Q: What is the starting design, and how does it sit on its target?

A: It is a nanobody against a DNA-binding protein from Burkholderiales, possibly just one domain of that protein. All structures and outcomes here are computed, and none has been checked by experiment.

Target sequence: MTDDLARELNEQFVQQFGPILSSAELVKALGYSSMAAYRQAITRDTVPVPLFQIRNRRGRFALARDVAIWLSEQRRSATMGGSARSTNDAK

Starting nanobody: QVQLQESGGGLVQAGGSLRLSCAASGNSIDTKFMGWYRQAPGKEREFVAGIHLFLTLYADSVKGRFTISRDNAKNTVYLQMNSLKPEDTAVYYCAALDLPEGEVYWGQGTQVTVSS

A model of the two together, with the target as the first chain:
């Protein structure tokens, strides 16, 4: 169930980074190849989790919980598209 | 593009241990969600364990018996399988998920057979 796995992921995120992830942590957690790719995603509004700003802090932030939920869903999606050799997204 | 090669499967008696390896080439696995999945005859493929950065996930059926780990310098993911049961018999597949879009790359699989 997505909630159970998301909770387990959130606990691990919080232990390592706290309940809020900074841009540097988000680039890695969301799998962007670079900070530049992440910034482009912000500009195009394609970042898969809600972002917010914190007073007197540079950059954008996200709740660890939201990233954990999203990541648990990506794991499940692999099995839904995972009959053998499915890499049809290369376009 | 990433290519995945599993190794370490084989025949083992119940209660035994095996260590699977998944060597990746063509691209780094540092930012990818790496997972182990398995498929027994006549069953659908199921999630076994996953690792992303420092995060680890396990299916309930393997918690406490299996451990996933990663060596980024070797671009390799491991699955340590202890206290093996006949029900663990399956082809084990390594998968790499290219986040954030979630594109999936699969290895060819390695057979694990656990005899009673």
């Amino acid at each position: 169930m997505t909630d159970d796995l998301a909770r387990e992921l959130n606990e691990q995120f919080v232990q390592q980074f706290g309940p809020i992830l900074s841009s540097a942590e988000l680039v890695k957690a969301l799998g962007y190849s670079s900070m530049a790719a992440y910034r482009q995603a912000i500009t195009r509004d394609t970042v898969p989790v809600p972002l917010f700003q914190i007073r007197n802090r540079r950059g954008r932030f996200a709740l660890a919980r939201d990233v954990a939920i999203w990541l648990s869903e990506q794991r499940r999606s692999a099995t839904m598209g995972g009959s053998a050799r499915s890499t049809n997204d290369a376009k | 593009q990433v290519q995945l090669q599993e190794s370490g499967g084989g025949l083992v008696q119940a209660g035994g241990s095996l260590r699977l390896s998944c060597a990746a080439s063509g691209n780094s696995i540092d930012t990818k969600f790496m997972g182990w999945y398995r498929q027994a005859p006549g069953k659908e493929r199921e999630f076994v364990a996953g690792i992303h950065l420092f995060l680890t996930l396990y299916a309930d059926s393997v918690k406490g018996r299996f451990t996933i780990s990663r060596d980024n310098a070797k671009n390799t993911v491991y699955l340590q399988m202890n206290s093996l049961k006949p029900e663990d018999t399956a082809v084990y597949y390594c998968a790499a998920l290219d986040l954030p879009e979630g594109e999936v790359y699969w290895g060819q699989g390695t057979q694990v057979t656990v005899s009673s």

Numbering runs sequentially along each chain, with no antibody scheme. The nanobody's CDR2 lies along the target's helical stretch from L5 to F17 and reaches its K28 and A29. CDR1 meets target G31, while CDR3 and nearby framework residues cover the target's W70 to A78 region. Each trial makes replacements in the nanobody, starting from the running best.

Q: What happens with L55V+L99Y?

A: Predicted binding is much weaker. L55 in CDR2 originally rests against target L9, Q12 and F13, while L99 in CDR3 meets target W70 and Q74. The variant has no reliable placement, so neither the shorter valine nor the bulkier tyrosine can be singled out.

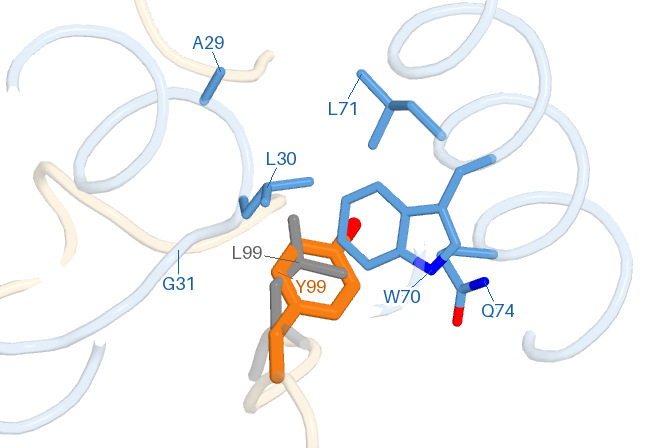
L99Y beside target W70, L71 and Q74, with the old side chain gray, the new one orange and target residues blue. Throughout, dashed lines are the polar contacts of just the one model drawn; the text counts only contacts that most of the models share.

Q: And L53K+L57F?

A: The calculation strongly disfavors it. These CDR2 leucines lie against target K28 and A29, and L5 and L9, respectively. A lysine near target K28 might be repelled, but the modelled complex is too uncertain to tell.

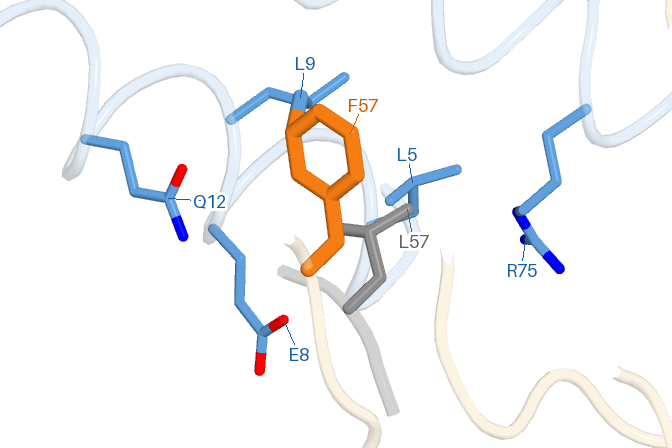
L57F with target L5, L9 and R75.

Q: How does F54L+L57F fare?

A: It underperforms in silico. F54 in CDR2 sits among target Q12, F13, Q16 and F17, whereas leucine only grazes the glutamines. F57 keeps the old contacts with target L5 and L9, so the lost aromatic packing at 54 is the likelier cause.

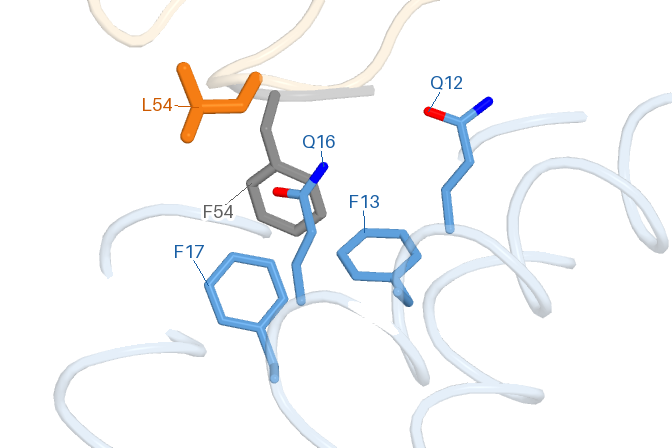
F54L among target Q12, F13, Q16 and F17.

Q: What about L55F+P100N?

A: Predicted binding is weaker. F55 extends to target Q16 and F17, but its neighbor F54 loses target Q12 and F13, suggesting crowding, and L53 loses target A29. In CDR3, N100 gains a hydrogen bond to the target's G31 backbone but gives up proline's contacts with target P48 and W70.

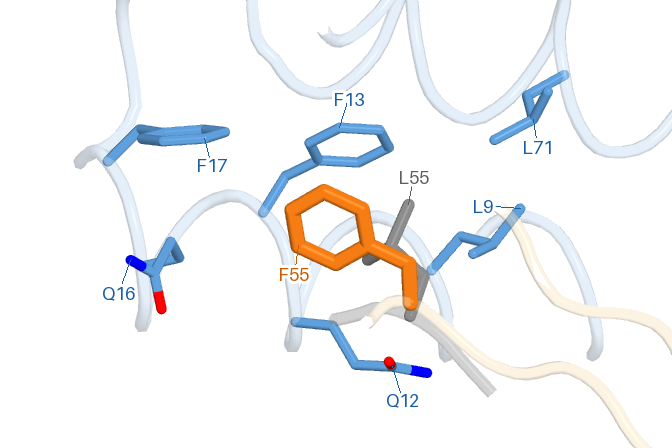
L55F with target L9, F13, Q16 and F17.

Q: What does F54M+P100M do?

A: The calculation disfavors it. M100 keeps proline's partners and adds target L30, but M54 only brushes target Q12 and Q16. Losing the target's F13 and F17 may outweigh that gain.

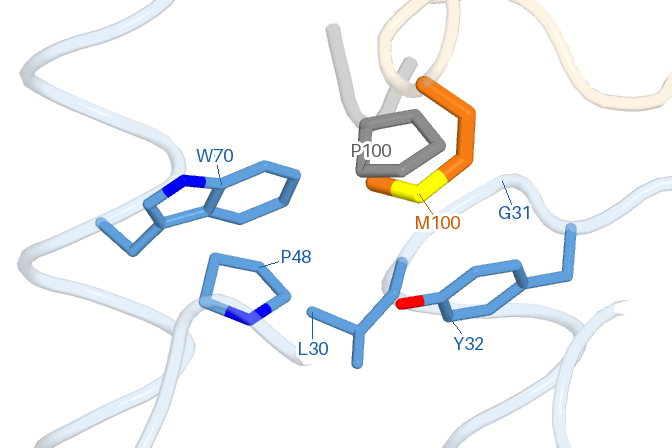
P100M near target L30, Y32, P48 and W70.

Q: How about L55H+T56R?

A: It underperforms badly in silico. L55 offers a nonpolar surface to target L9 and F13, and the T56 backbone hydrogen-bonds to target Q12. Histidine and arginine may be too polar or bulky here, though no dependable pose emerges to show it.

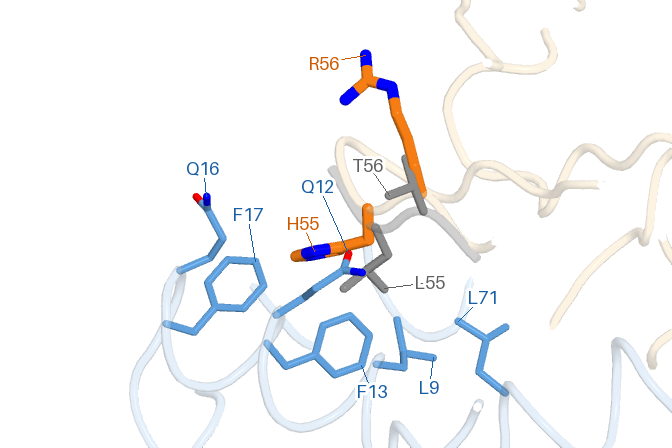
L55H+T56R beside target L9, Q12 and F13.

Q: What comes of T31N+L53F?

A: Predicted binding is much stronger, and this becomes the running best. In CDR1, T31 simply touches target G31, while asparagine's amide hydrogen-bonds to that residue's backbone. F53 keeps target K28 and A29 and also reaches target F17, an aromatic partner for its ring. Either or both could account for the gain.

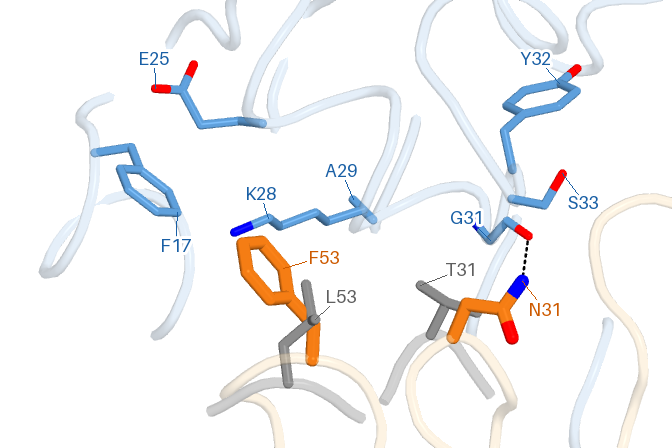
T31N+L53F with target F17, K28, A29 and G31.

Q: And S28T+V104W?

A: The pair is strongly disfavored by the calculation. Position 28 in CDR1 has no lasting target contact with either side chain. W104 in CDR3 adds target R75 to valine's contact with A78, but binder F33 loses target L71 and binder L97 loses target A78. The large ring may displace its neighbors in this arrangement.

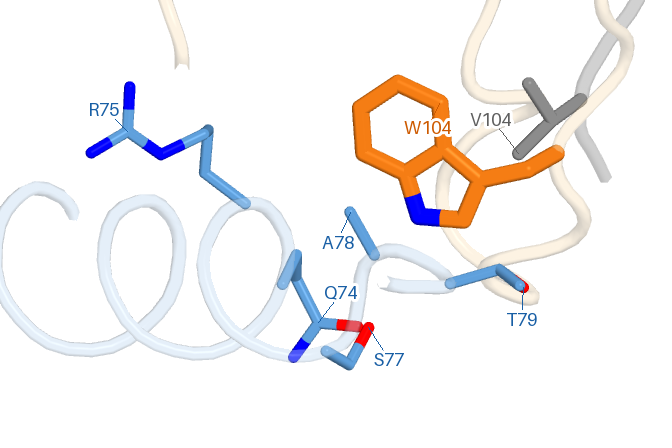
V104W beside target R75, S77 and A78.

Q: What happens with F54M+G102S?

A: It falls far below the running best in silico. M54 holds target Q16 and F17 but loses Q12 and F13. In CDR3, G102 skims target Q74, and serine makes no consistent contact. Thinner packing at 54 seems to go uncompensated.

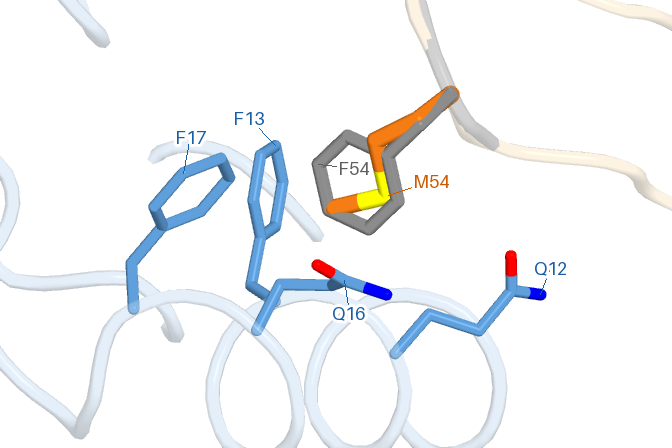
F54M with target Q12, F13, Q16 and F17.

Q: How does F54Y+P100I fare?

A: Predicted binding is much weaker. Y54 makes only glancing contact with target Q12 and F17, perhaps because its hydroxyl is hard to accommodate. I100 keeps target Y32 and adds G31, but loses P48 and W70.

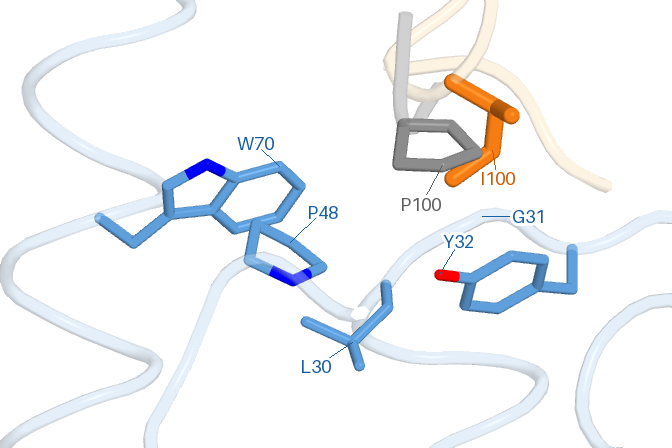
P100I near target G31, Y32, P48 and W70.

Q: What about H52F+F53L?

A: The calculation disfavors it. H52 in CDR2 hydrogen-bonds to the target backbone at K28 and A29. Phenylalanine still touches target A29 and L71 but cannot make those bonds. L53 retains only target K28, and binder N31 loses its hydrogen bond too, so the cost is plausibly shared.

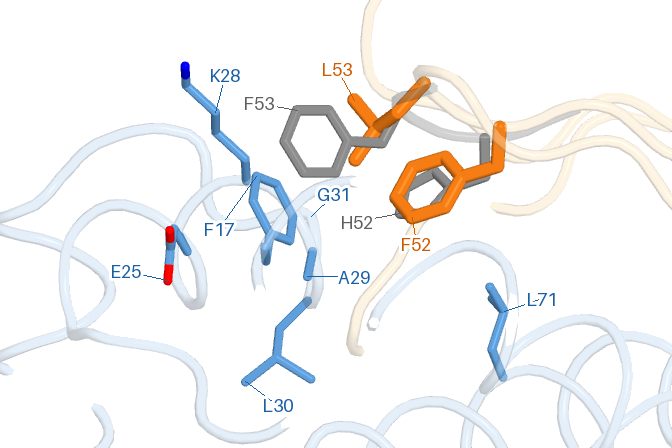
H52F+F53L with target F17, K28, A29 and L71.

Q: And F54P+Y58T?

A: It underperforms by a wide margin in silico. F54 is well embedded against the target helix, while Y58, also in CDR2, hardly meets target L5. Proline could remove packing and distort the loop, but the variant's placement is too uncertain to confirm this.

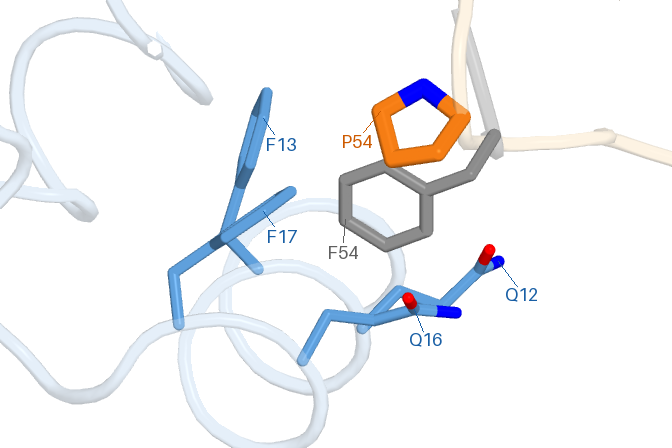
F54P beside target Q12, F13, Q16 and F17.

Q: What does L57D+V104W do?

A: The calculation favors it, making it the running best. D57 trades leucine's contact with target L9 for one with L5 and a salt bridge to target R75. W104 lies against target R75 and A78 and now hydrogen-bonds to S77. The pose shifts, with binder F33 losing target L71 and binder Y37 losing target T79 and its bond to the R75 backbone. Since V104W fared poorly alongside S28T, its value probably depends on its partner and the pose.

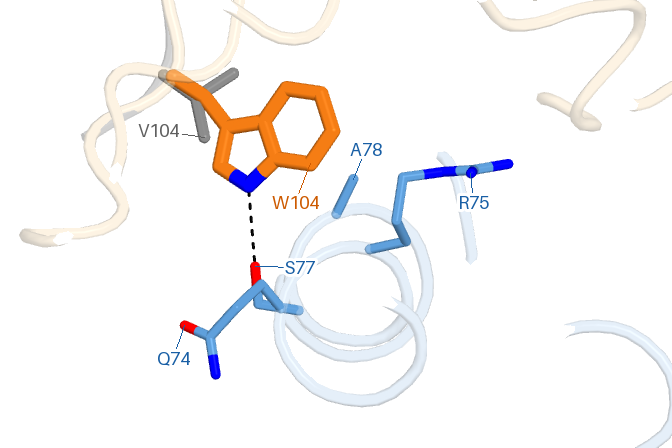
V104W with target Q74, R75, S77 and A78.

Q: How does F54M+G102S fare on this background?

A: Predicted binding is stronger, and it becomes the running best. M54 now keeps target Q12, F13, Q16 and F17, and S102 hydrogen-bonds to target Q74. The pose shifts again: binder F53 gains target F13, L99 gains target L30 and G31, and P100 loses target W70. The same pair was strongly disfavored before L57D+V104W, which apparently positions the loops to make use of it.

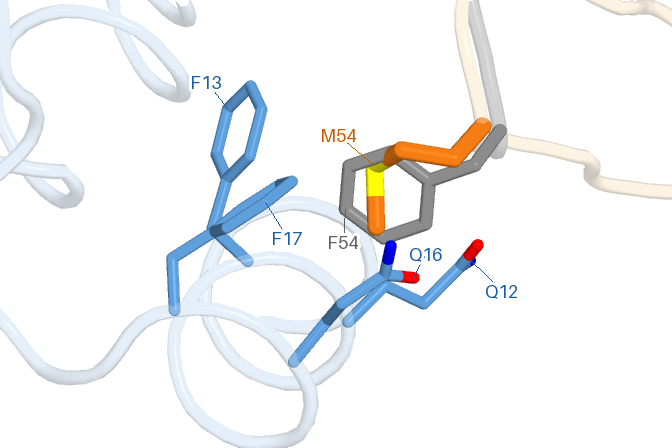
F54M among target Q12, F13, Q16 and F17.

Q: What comes of L97M+L99Y?

A: It is heavily disfavored by the calculation. In CDR3, L97 touches target Q74, and L99 nestles among target L30, G31, W70, L71 and Q74. As with the earlier L99Y variant, no trustworthy pose is found. Tyrosine may be too large here, though it is never tested alone.

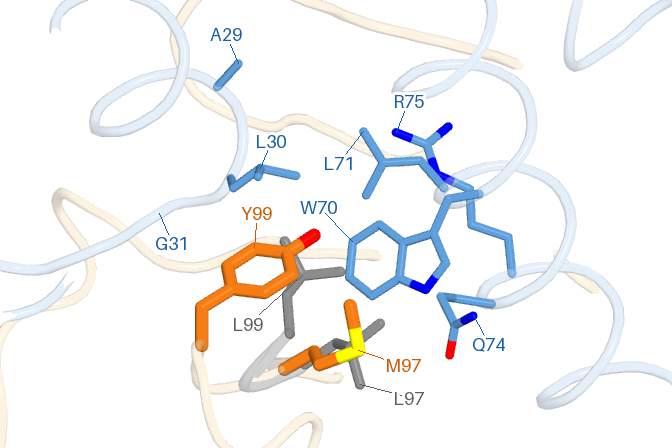
L97M+L99Y beside target L30, W70, L71 and Q74.

Q: How about F53D+D57E?

A: Predicted binding is far weaker. F53 covers target F13, F17, E25, K28 and A29, whereas aspartate offers only a hydrogen bond to target Q16. E57 preserves the salt bridge to target R75. As the pose shifts, binder F33 loses target R75 and H52 loses target L71. Putting a charge in place of the ring, on a largely nonpolar patch, is the likelier problem.

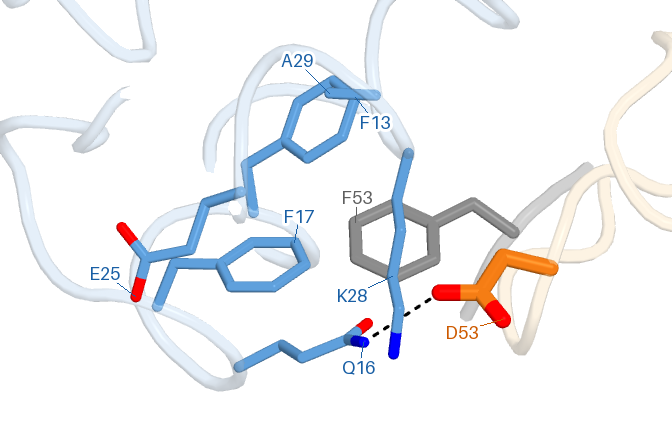
F53D with target F13, Q16, F17, E25 and K28.

Q: And N31P+L97F?

A: It greatly underperforms in silico. N31 bonds to the target's G31 backbone and touches its Y32 and S33, while L97 meets target Q74. Proline cannot donate that bond and phenylalanine adds bulk, but without a credible pose the cause stays open.

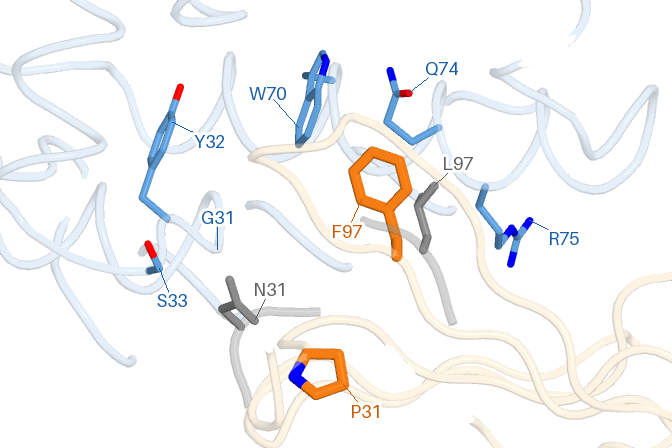
N31P+L97F near target G31, Y32, S33 and Q74.

Q: Which design comes out best overall?

A: The one carrying T31N+L53F+F54M+L57D+G102S+V104W. The calculation strongly favors it over the start, and its predicted interface is confident.

Final nanobody: QVQLQESGGGLVQAGGSLRLSCAASGNSIDNKFMGWYRQAPGKEREFVAGIHFMLTDYADSVKGRFTISRDNAKNTVYLQMNSLKPEDTAVYYCAALDLPESEWYWGQGTQVTVSS

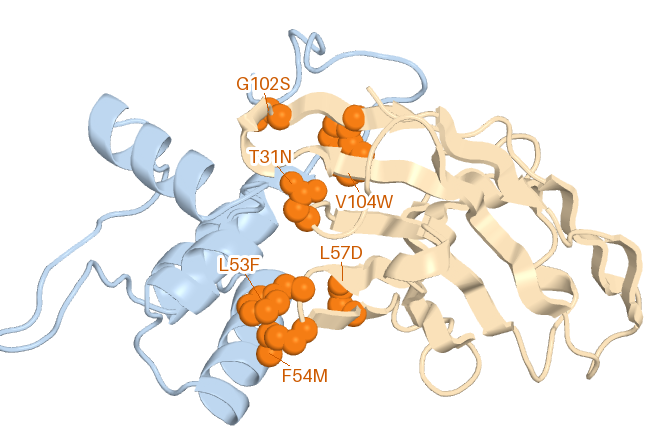
The whole final complex, with the target pale blue, the nanobody pale orange and side chains that differ from the start as orange spheres.

Q: What does this target want from a binder?

A: The predictions favor nonpolar CDR2 side chains against the target's L9, F13 and F17: phenylalanine at 53, leucine at 55, and phenylalanine or, in the later pose, methionine at 54. In CDR3 they favor keeping L97, L99 and P100 against the target's G31 loop and Q74 helix.

Around that packing, they favor well-placed polar groups: N31 and H52 for the target backbone at K28, A29 and G31, an acid at 57 for target R75, and S102 for target Q74. Tryptophan at 104 covers target R75 and A78 in the design that also carries D57.

They disfavor variants with a charge at 53, tyrosine at 99, proline at 31 or 54, or a substitute for L55 or P100. Since replacements come in pairs, these individual preferences are inferences, and a replacement disfavored in one setting can be favored once the pose moves.